# Fitting a nanobody to the aromatic and charged surface of L-ectoine synthase

The site on L-ectoine synthase from Streptosporangiaceae posed a mixed chemical problem. Its strands and loops set tyrosine and histidine rings beside acidic and basic side chains, so a binder had to cover greasy surface without stranding a charge or burying a polar group unpaired. All binding behavior described here, structures and outcomes alike, was computed, and none of it came from an assay.

Target sequence: MIFRDIADILHTERDVHHEYYRSTRLLLAEDGAGVGLTDTTLNPGTKAAYGYPDRTEIAYCLSGAATAVDLETGEEHAVGPGVLWVAPPGSRFTLAVTEPTRLICVFDPPIEGTGDRRTGPVRR

Starting nanobody: QVQLQESGGGLEQAGDSLRLSCAASGLKLSIYDMGWFRQAPGKEREFVAYISAFDGSTYYTNSVKGRFTISRDNAKNTVYLQMNSLKPEDTAVYYCARARGWFPTIVEADFAYWGQGTQVTVSS

Predicted structure:
């Protein structure tokens, strides 16, 4: 059983934040749970494009307000508590955030760790 | 199996030019945003250059603007960093990395599959 309290990972390498959002990475590929999971808060007043070329993102809104625009179709969707969307691999969308918007995001396959350099720590 | 391999580093004189290469196996670079980072002795790793998969847009840290150029060759599955007018301050291990997705900002925590690094040393 994996047990992880968000309070234990704040201010660690799993807690990533900047101008657009704060993303606390509760499950990464290295945890072996089969999916990735983040607790992400989008900063109000921001508008930006997002997407992943190689994985599905499932996002579920716990609180807040934003507008999502699917860049392939032009369809516009209101985001608020209880709203879920699925972004398949290669989809791109914008989020225009009006209130701090908290999402639980699930990734299949899981996202990689930030401090993990699996492909080559040694150089010659 | 995904690997990024940097090459082309060496010992140079100030004012010289050098081109670094980042070759990929196990993934197609053309669909990913890519970045170059560097780490000088005793310092944290810092962002150097970024190239967008969407439109080919490039971004640079201020200290290298006008001197360095990031480019990609999709046919060779390779990303380059052309470094002109080298300065002693450019001395570092240079890493390439793949962005995890298509994001509005450039933060080290959003990159994965780091290469092993290639040493660049610039003498005065």
């Amino acid at each position: 059983m994996i047990f992880r309290d968000i309070a234990d990972i704040l201010h660690t390498e799993r807690d990533v934040h900047h101008e657009y959002y704060r993303s606390t990475r509760l499950l990464l590929a290295e945890d072996g749970a089969g999916v990735g999971l983040t607790d992400t808060t989008l900063n109000p007043g921001t508008k930006a494009a997002y997407g992943y070329p190689d994985r599905t993102e499932i996002a579920y809104c716990l609180s807040g307000a934003a507008t999502a625009v699917d860049l392939e179709t032009g369809e516009e969707h209101a985001v608020g508590p209880g709203v879920l969307w699925v972004a398949p691999p290669g989809s791109r969308f914008t989020l225009a955030v009006t209130e701090p918007t908290r999402l639980i995001c699930v990734f299949d396959p899981p996202i990689e760790g930030t401090g993990d350099r699996r492909t080559g720590p040694v150089r010659r | 199996q995904v690997q990024l391999q940097e090459s082309g580093g060496g010992l140079e004189q100030a004012g010289d030019s050098l081109r670094l290469s980042c070759a990929a196996s196990g993934l197609k670079l053309s669909i990913y945003d890519m970045g170059w980072f560097r780490q000088a002795p005793g310092k944290e790793r810092e962002f150097v250059a970024y190239i967008s998969a969407f439109d080919g847009s490039t971004y640079y840290t201020n200290s290298v603007k006008g001197r360095f150029t990031i480019s990609r060759d999709n046919a060779k599955n390779t990303v380059y960093l052309q470094m002109n007018s080298l300065k002693p301050e450019d001395t570092a291990v240079y890493y390439c990395a793949r962005a995890r997705g298509w994001f509005p900002t450039i933060v080290e925590a959003d990159f994965a599959y780091w290469g092993q690094g290639t040493q660049v040393t610039v003498s005065s």

Numbering runs sequentially along each chain and follows no antibody scheme. Each mutant carried one substitution in the nanobody and was compared with the reference, the best design up to that point.

## G to F at position 101

G101, in CDR3 of the starting design, only grazed the target's G51, Y52 and P53. Replacing it with phenylalanine was predicted to be severely damaging. No reliable binding pose emerged, perhaps because the ring had no room or because the loop needed a backbone shape that glycine adopts easily.

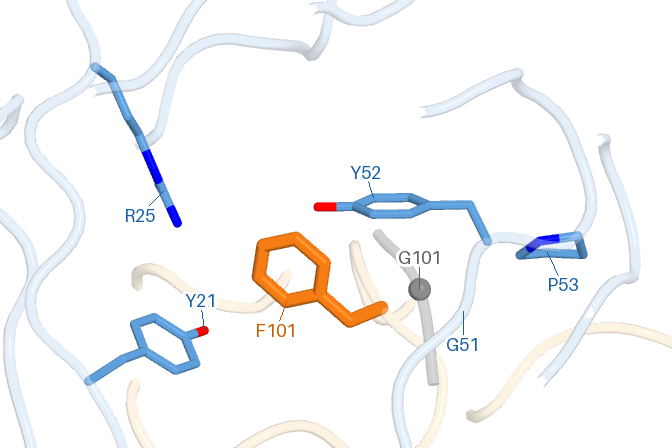
G to F at position 101, overlaid on the reference pose near target Y21, R25, G51, Y52 and P53, with the old side chain gray, the new one orange and target residues blue. In every panel, a dashed line is a polar contact in that particular model; some don't hold up in repeat predictions, and the text doesn't count them.

## I to T at position 31

I31 in CDR1 rested against the target's P53. With threonine there, the modelled interface deteriorated. The mutant could not be placed with confidence, and the smaller, more polar side chain was probably a poorer partner for the proline ring in this arrangement.

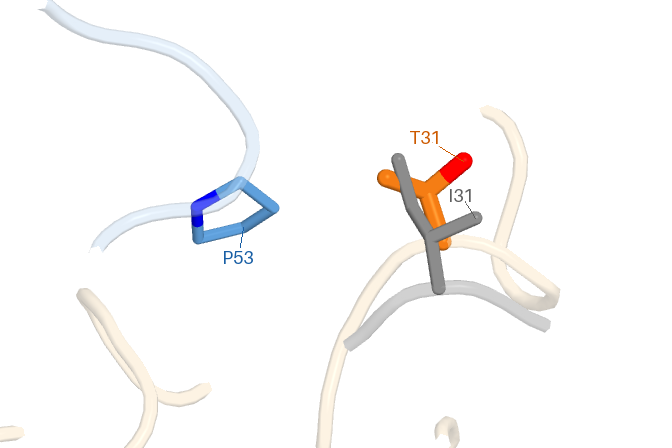
I to T at position 31, with target P53.

## A to M at position 112

The nanobody's A112, in CDR3, lay against the target's E112, which happens to share its number. Methionine was predicted to be damaging. The pose became uncertain, and a longer side chain may have crowded a glutamate that the nanobody's R98, R100 and Y113 also contacted.

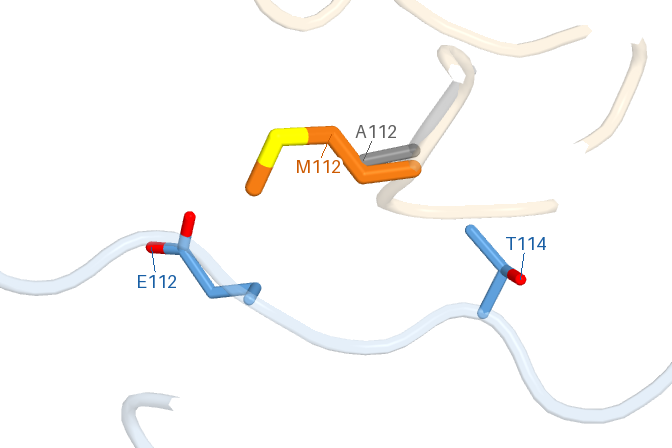
A to M at position 112, with target E112 and T114.

## V to Q at position 107

V107 in CDR3 leaned on the ring of the target's H18. Changing it to glutamine made the modelled interface deteriorate sharply. No dependable pose remained, which suggested that a compact nonpolar group suited this spot better than a flexible amide needing hydrogen-bond partners.

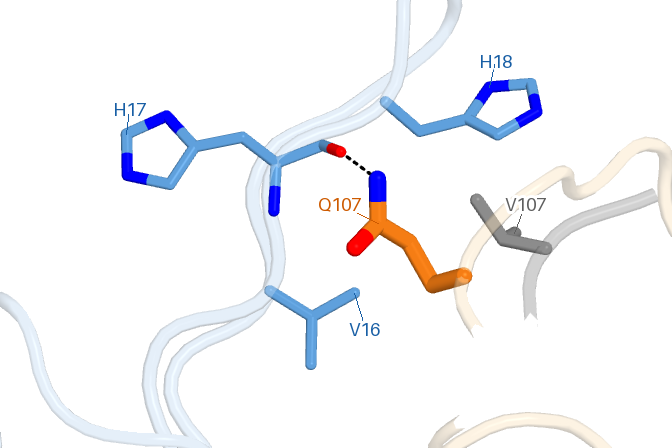
V to Q at position 107, with target V16, H17 and H18.

## A to R at position 109

A109 in CDR3 sat against the target's V16 and T114, and its backbone accepted a hydrogen bond from the target's R25. Arginine was predicted to be highly damaging. The model settled on no clear pose, plausibly because the substitution brought both bulk and positive charge close to R25.

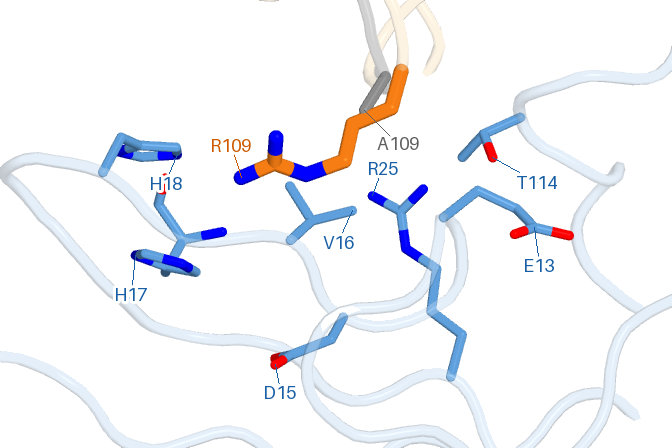
A to R at position 109, overlaid on the reference pose near target E13, D15, V16, H17, H18, R25 and T114.

## T to K at position 105

T105 in CDR3 touched the target's H18 and Y20. When lysine took its place, the modelled interface deteriorated greatly. This mutant also lacked a trustworthy pose, and a long charged chain may have fitted poorly against two rings that had accommodated a short, branched one.

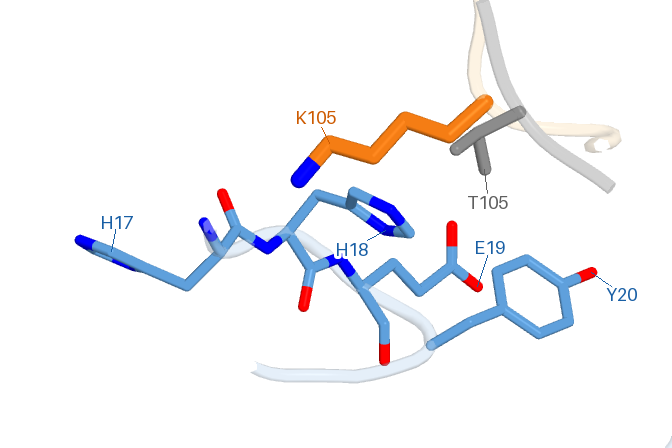
T to K at position 105, overlaid on the reference pose near target H17, H18, E19 and Y20.

## F to G at position 103

F103 in CDR3 was packed against the target's Y52. Removing its side chain was predicted to be advantageous, and this mutant became the reference.

G103 formed a backbone-to-backbone hydrogen bond with the target's A49, and the pose shifted. F54 in CDR2 gained contacts with the target's A49, L71 and T94. In CDR1, I31 and Y32 came away from the target's P53, and Y32 lost its hydrogen bond to the target's D54. Glycine probably let the loop approach the strand closely enough to pair with it, and that bond and the new packing apparently outweighed the losses.

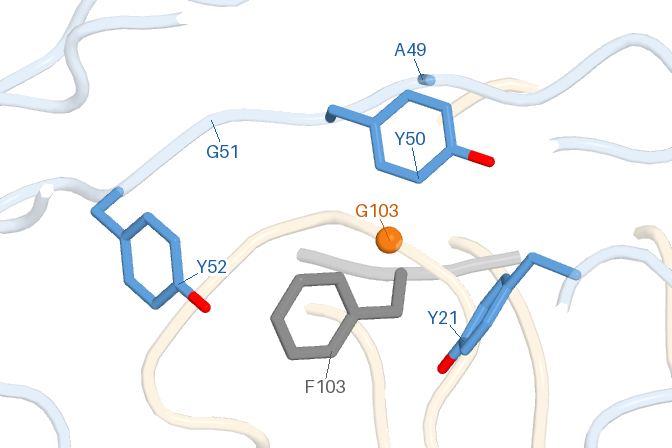
F to G at position 103, with target Y21, A49, Y50, G51 and Y52.

## E to A at position 108

E108 in CDR3 lay at the margin of the target's R117 and R118. Alanine was predicted to be tolerated, leaving the design about level with the reference, and was not kept. A108 brushed the target's G115, while the nanobody's A109 lost a contact with the target's E112. The glutamate's charge seemed to contribute little, despite the nearby arginines.

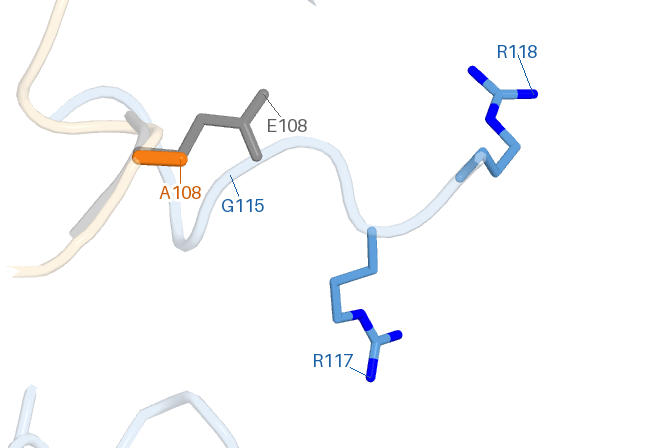
E to A at position 108, with target G115, R117 and R118.

## I to S at position 106

I106 in CDR3 made only glancing contact with the target's V16, H17 and H18. The modelled interface improved with serine, which joined G103 in the reference. S106 merely skimmed H17, so new contacts did not explain the gain. A small polar residue may simply have suited a position where isoleucine buried little of its surface.

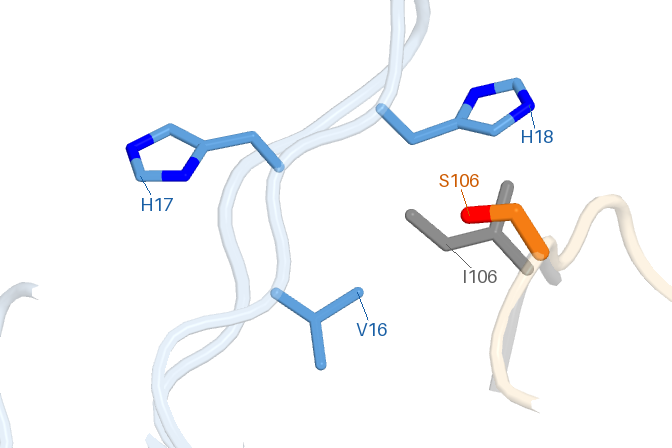
I to S at position 106, with target V16, H17 and H18.

## R to Y at position 98

R98, at the base of CDR3, had formed salt bridges with the target's D54 and E112 in the starting design, but now scarcely reached the target's P53. Tyrosine was predicted to be very damaging. Y98 held no consistent contact with the target, and contacts alone did not account for so large a loss. The arginine may have supported the loop's shape or complemented the acidic residues from a distance.

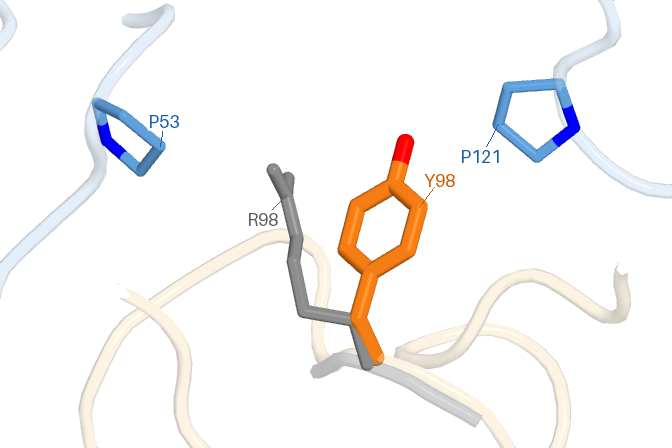
R to Y at position 98, with target P53 and P121.

## V to D at position 107

In the current reference, V107 rested on the target's V16 and R25. The modelled interface deteriorated markedly with aspartate. No convincing pose was found, even though R25 offered an opposite charge. Taken with the glutamine mutant, this implied that the position needed nonpolar packing, and that a nearby arginine could not repay the cost of stripping water from a carboxylate.

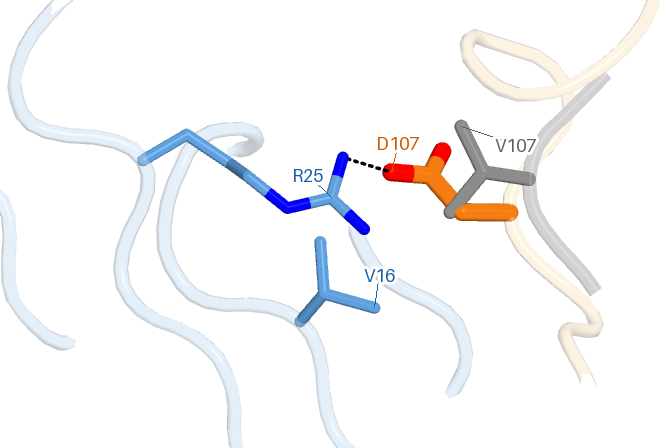
V to D at position 107, with target V16 and R25.

## E to D at position 108

E108 was in only marginal contact with the target's R117. Shortening it to aspartate was predicted to be damaging. D108 just reached the target's G115, as alanine had, so the contacts left the difference unexplained. Because alanine had been tolerated, lost reach toward R117 was an unlikely cause; a carboxylate held nearer the backbone may have disturbed the loop.

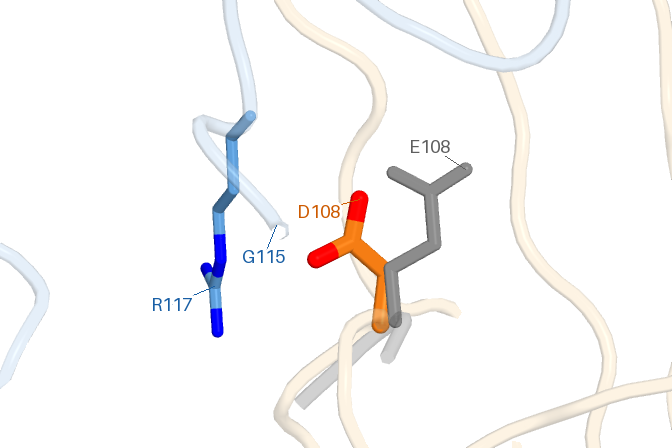
E to D at position 108, with target G115 and R117.

## I to T at position 31, in the shifted pose

I31, no longer on the target's P53, now only brushed the target's R92. Here threonine was predicted to be advantageous, and it was carried into the reference. T31 had no persistent target contact. The reversal from the earlier result probably reflected context: isoleucine had been useful while it covered proline, whereas a more polar residue suited the position once it was exposed.

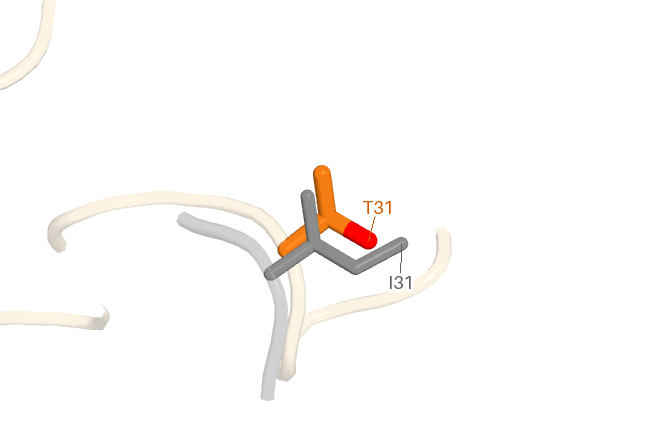
I to T at position 31, with no target residue near enough to be drawn.

## R to Y at position 100

R100 in CDR3 lay along the target's E112 and formed a salt bridge with it. Tyrosine caused the modelled interface to deteriorate steeply. Y100 made only faint contact with the target's Y52, P53, D54 and R55. The nanobody's W102 also lost its packing on the target's Y50, and V107 its packing on the target's R25. The salt bridge had probably helped to seat the whole loop.

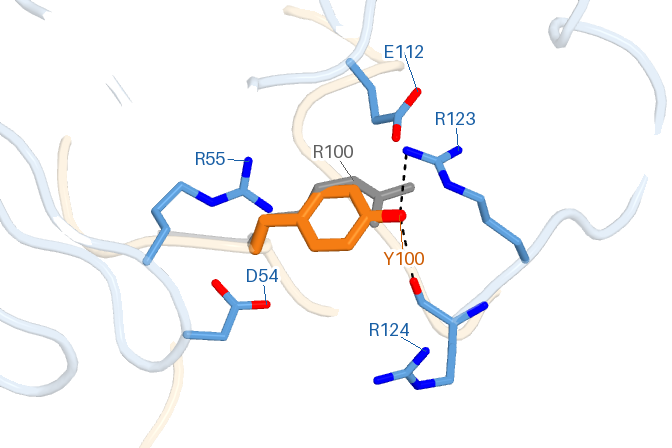
R to Y at position 100, with target D54, R55, E112, R123 and R124.

## G to V at position 103

G103 was hydrogen-bonded through its backbone to the target's A49. Valine was predicted to be strongly damaging. V103 packed against the target's Y21, Y50 and Y52, but the bond to A49 disappeared. The nanobody's W102 and P104 both left the target's Y50, and V107 left the target's R25. Like phenylalanine, valine probably held the backbone away from the strand, at a cost its own contacts could not offset.

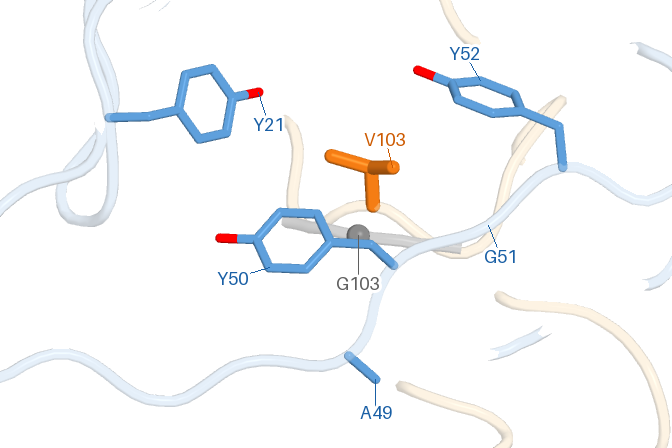
G to V at position 103, with target Y21, A49, Y50, G51 and Y52.

## The resulting design

The best design combined F to G at position 103, I to S at position 106 and I to T at position 31. It was predicted to be far better than the start, and its interface was modelled with confidence.

Final nanobody: QVQLQESGGGLEQAGDSLRLSCAASGLKLSTYDMGWFRQAPGKEREFVAYISAFDGSTYYTNSVKGRFTISRDNAKNTVYLQMNSLKPEDTAVYYCARARGWGPTSVEADFAYWGQGTQVTVSS

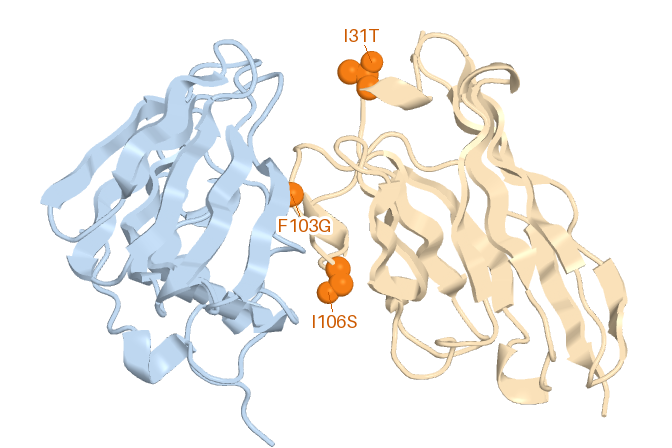
The final complex, with the target pale blue, the nanobody pale orange and the side chains that differ from the start as orange spheres.

## What the target wants

The predictions favored a CDR3 whose backbone lay close against the target. Glycine at position 103 bonded to the target's A49, while W102 bonded to the target's G51 and covered Y50, Y52, P53, G90 and R92. The nanobody's P104 packed on the target's H18, Y20, A48 and Y50 and hydrogen-bonded to Y21. Around this core, the nanobody's F54 covered the target's A49, L71 and T94, Y59 engaged the target's H18 and Y20, and Y32 again met the target's P53. These aromatic residues and the proline were never substituted, so their importance was inferred from contacts alone.

Two salt bridges flanked the core, from the nanobody's R100 to the target's E112 and from its D110 to the target's R25. The models also favored arginine at position 98, a compact nonpolar side chain at 107, and small polar residues at 31 and 106 once the pose had shifted. They disfavored bulk at positions 101, 103, 109 and 112, lysine at 105, glutamine or aspartate at 107, aspartate at 108, and tyrosine in place of R98 or R100. The bulk at 101, 109 and 112 and the lysine at 105 were tested only on the starting design, and position 31 showed that such preferences could change with the pose.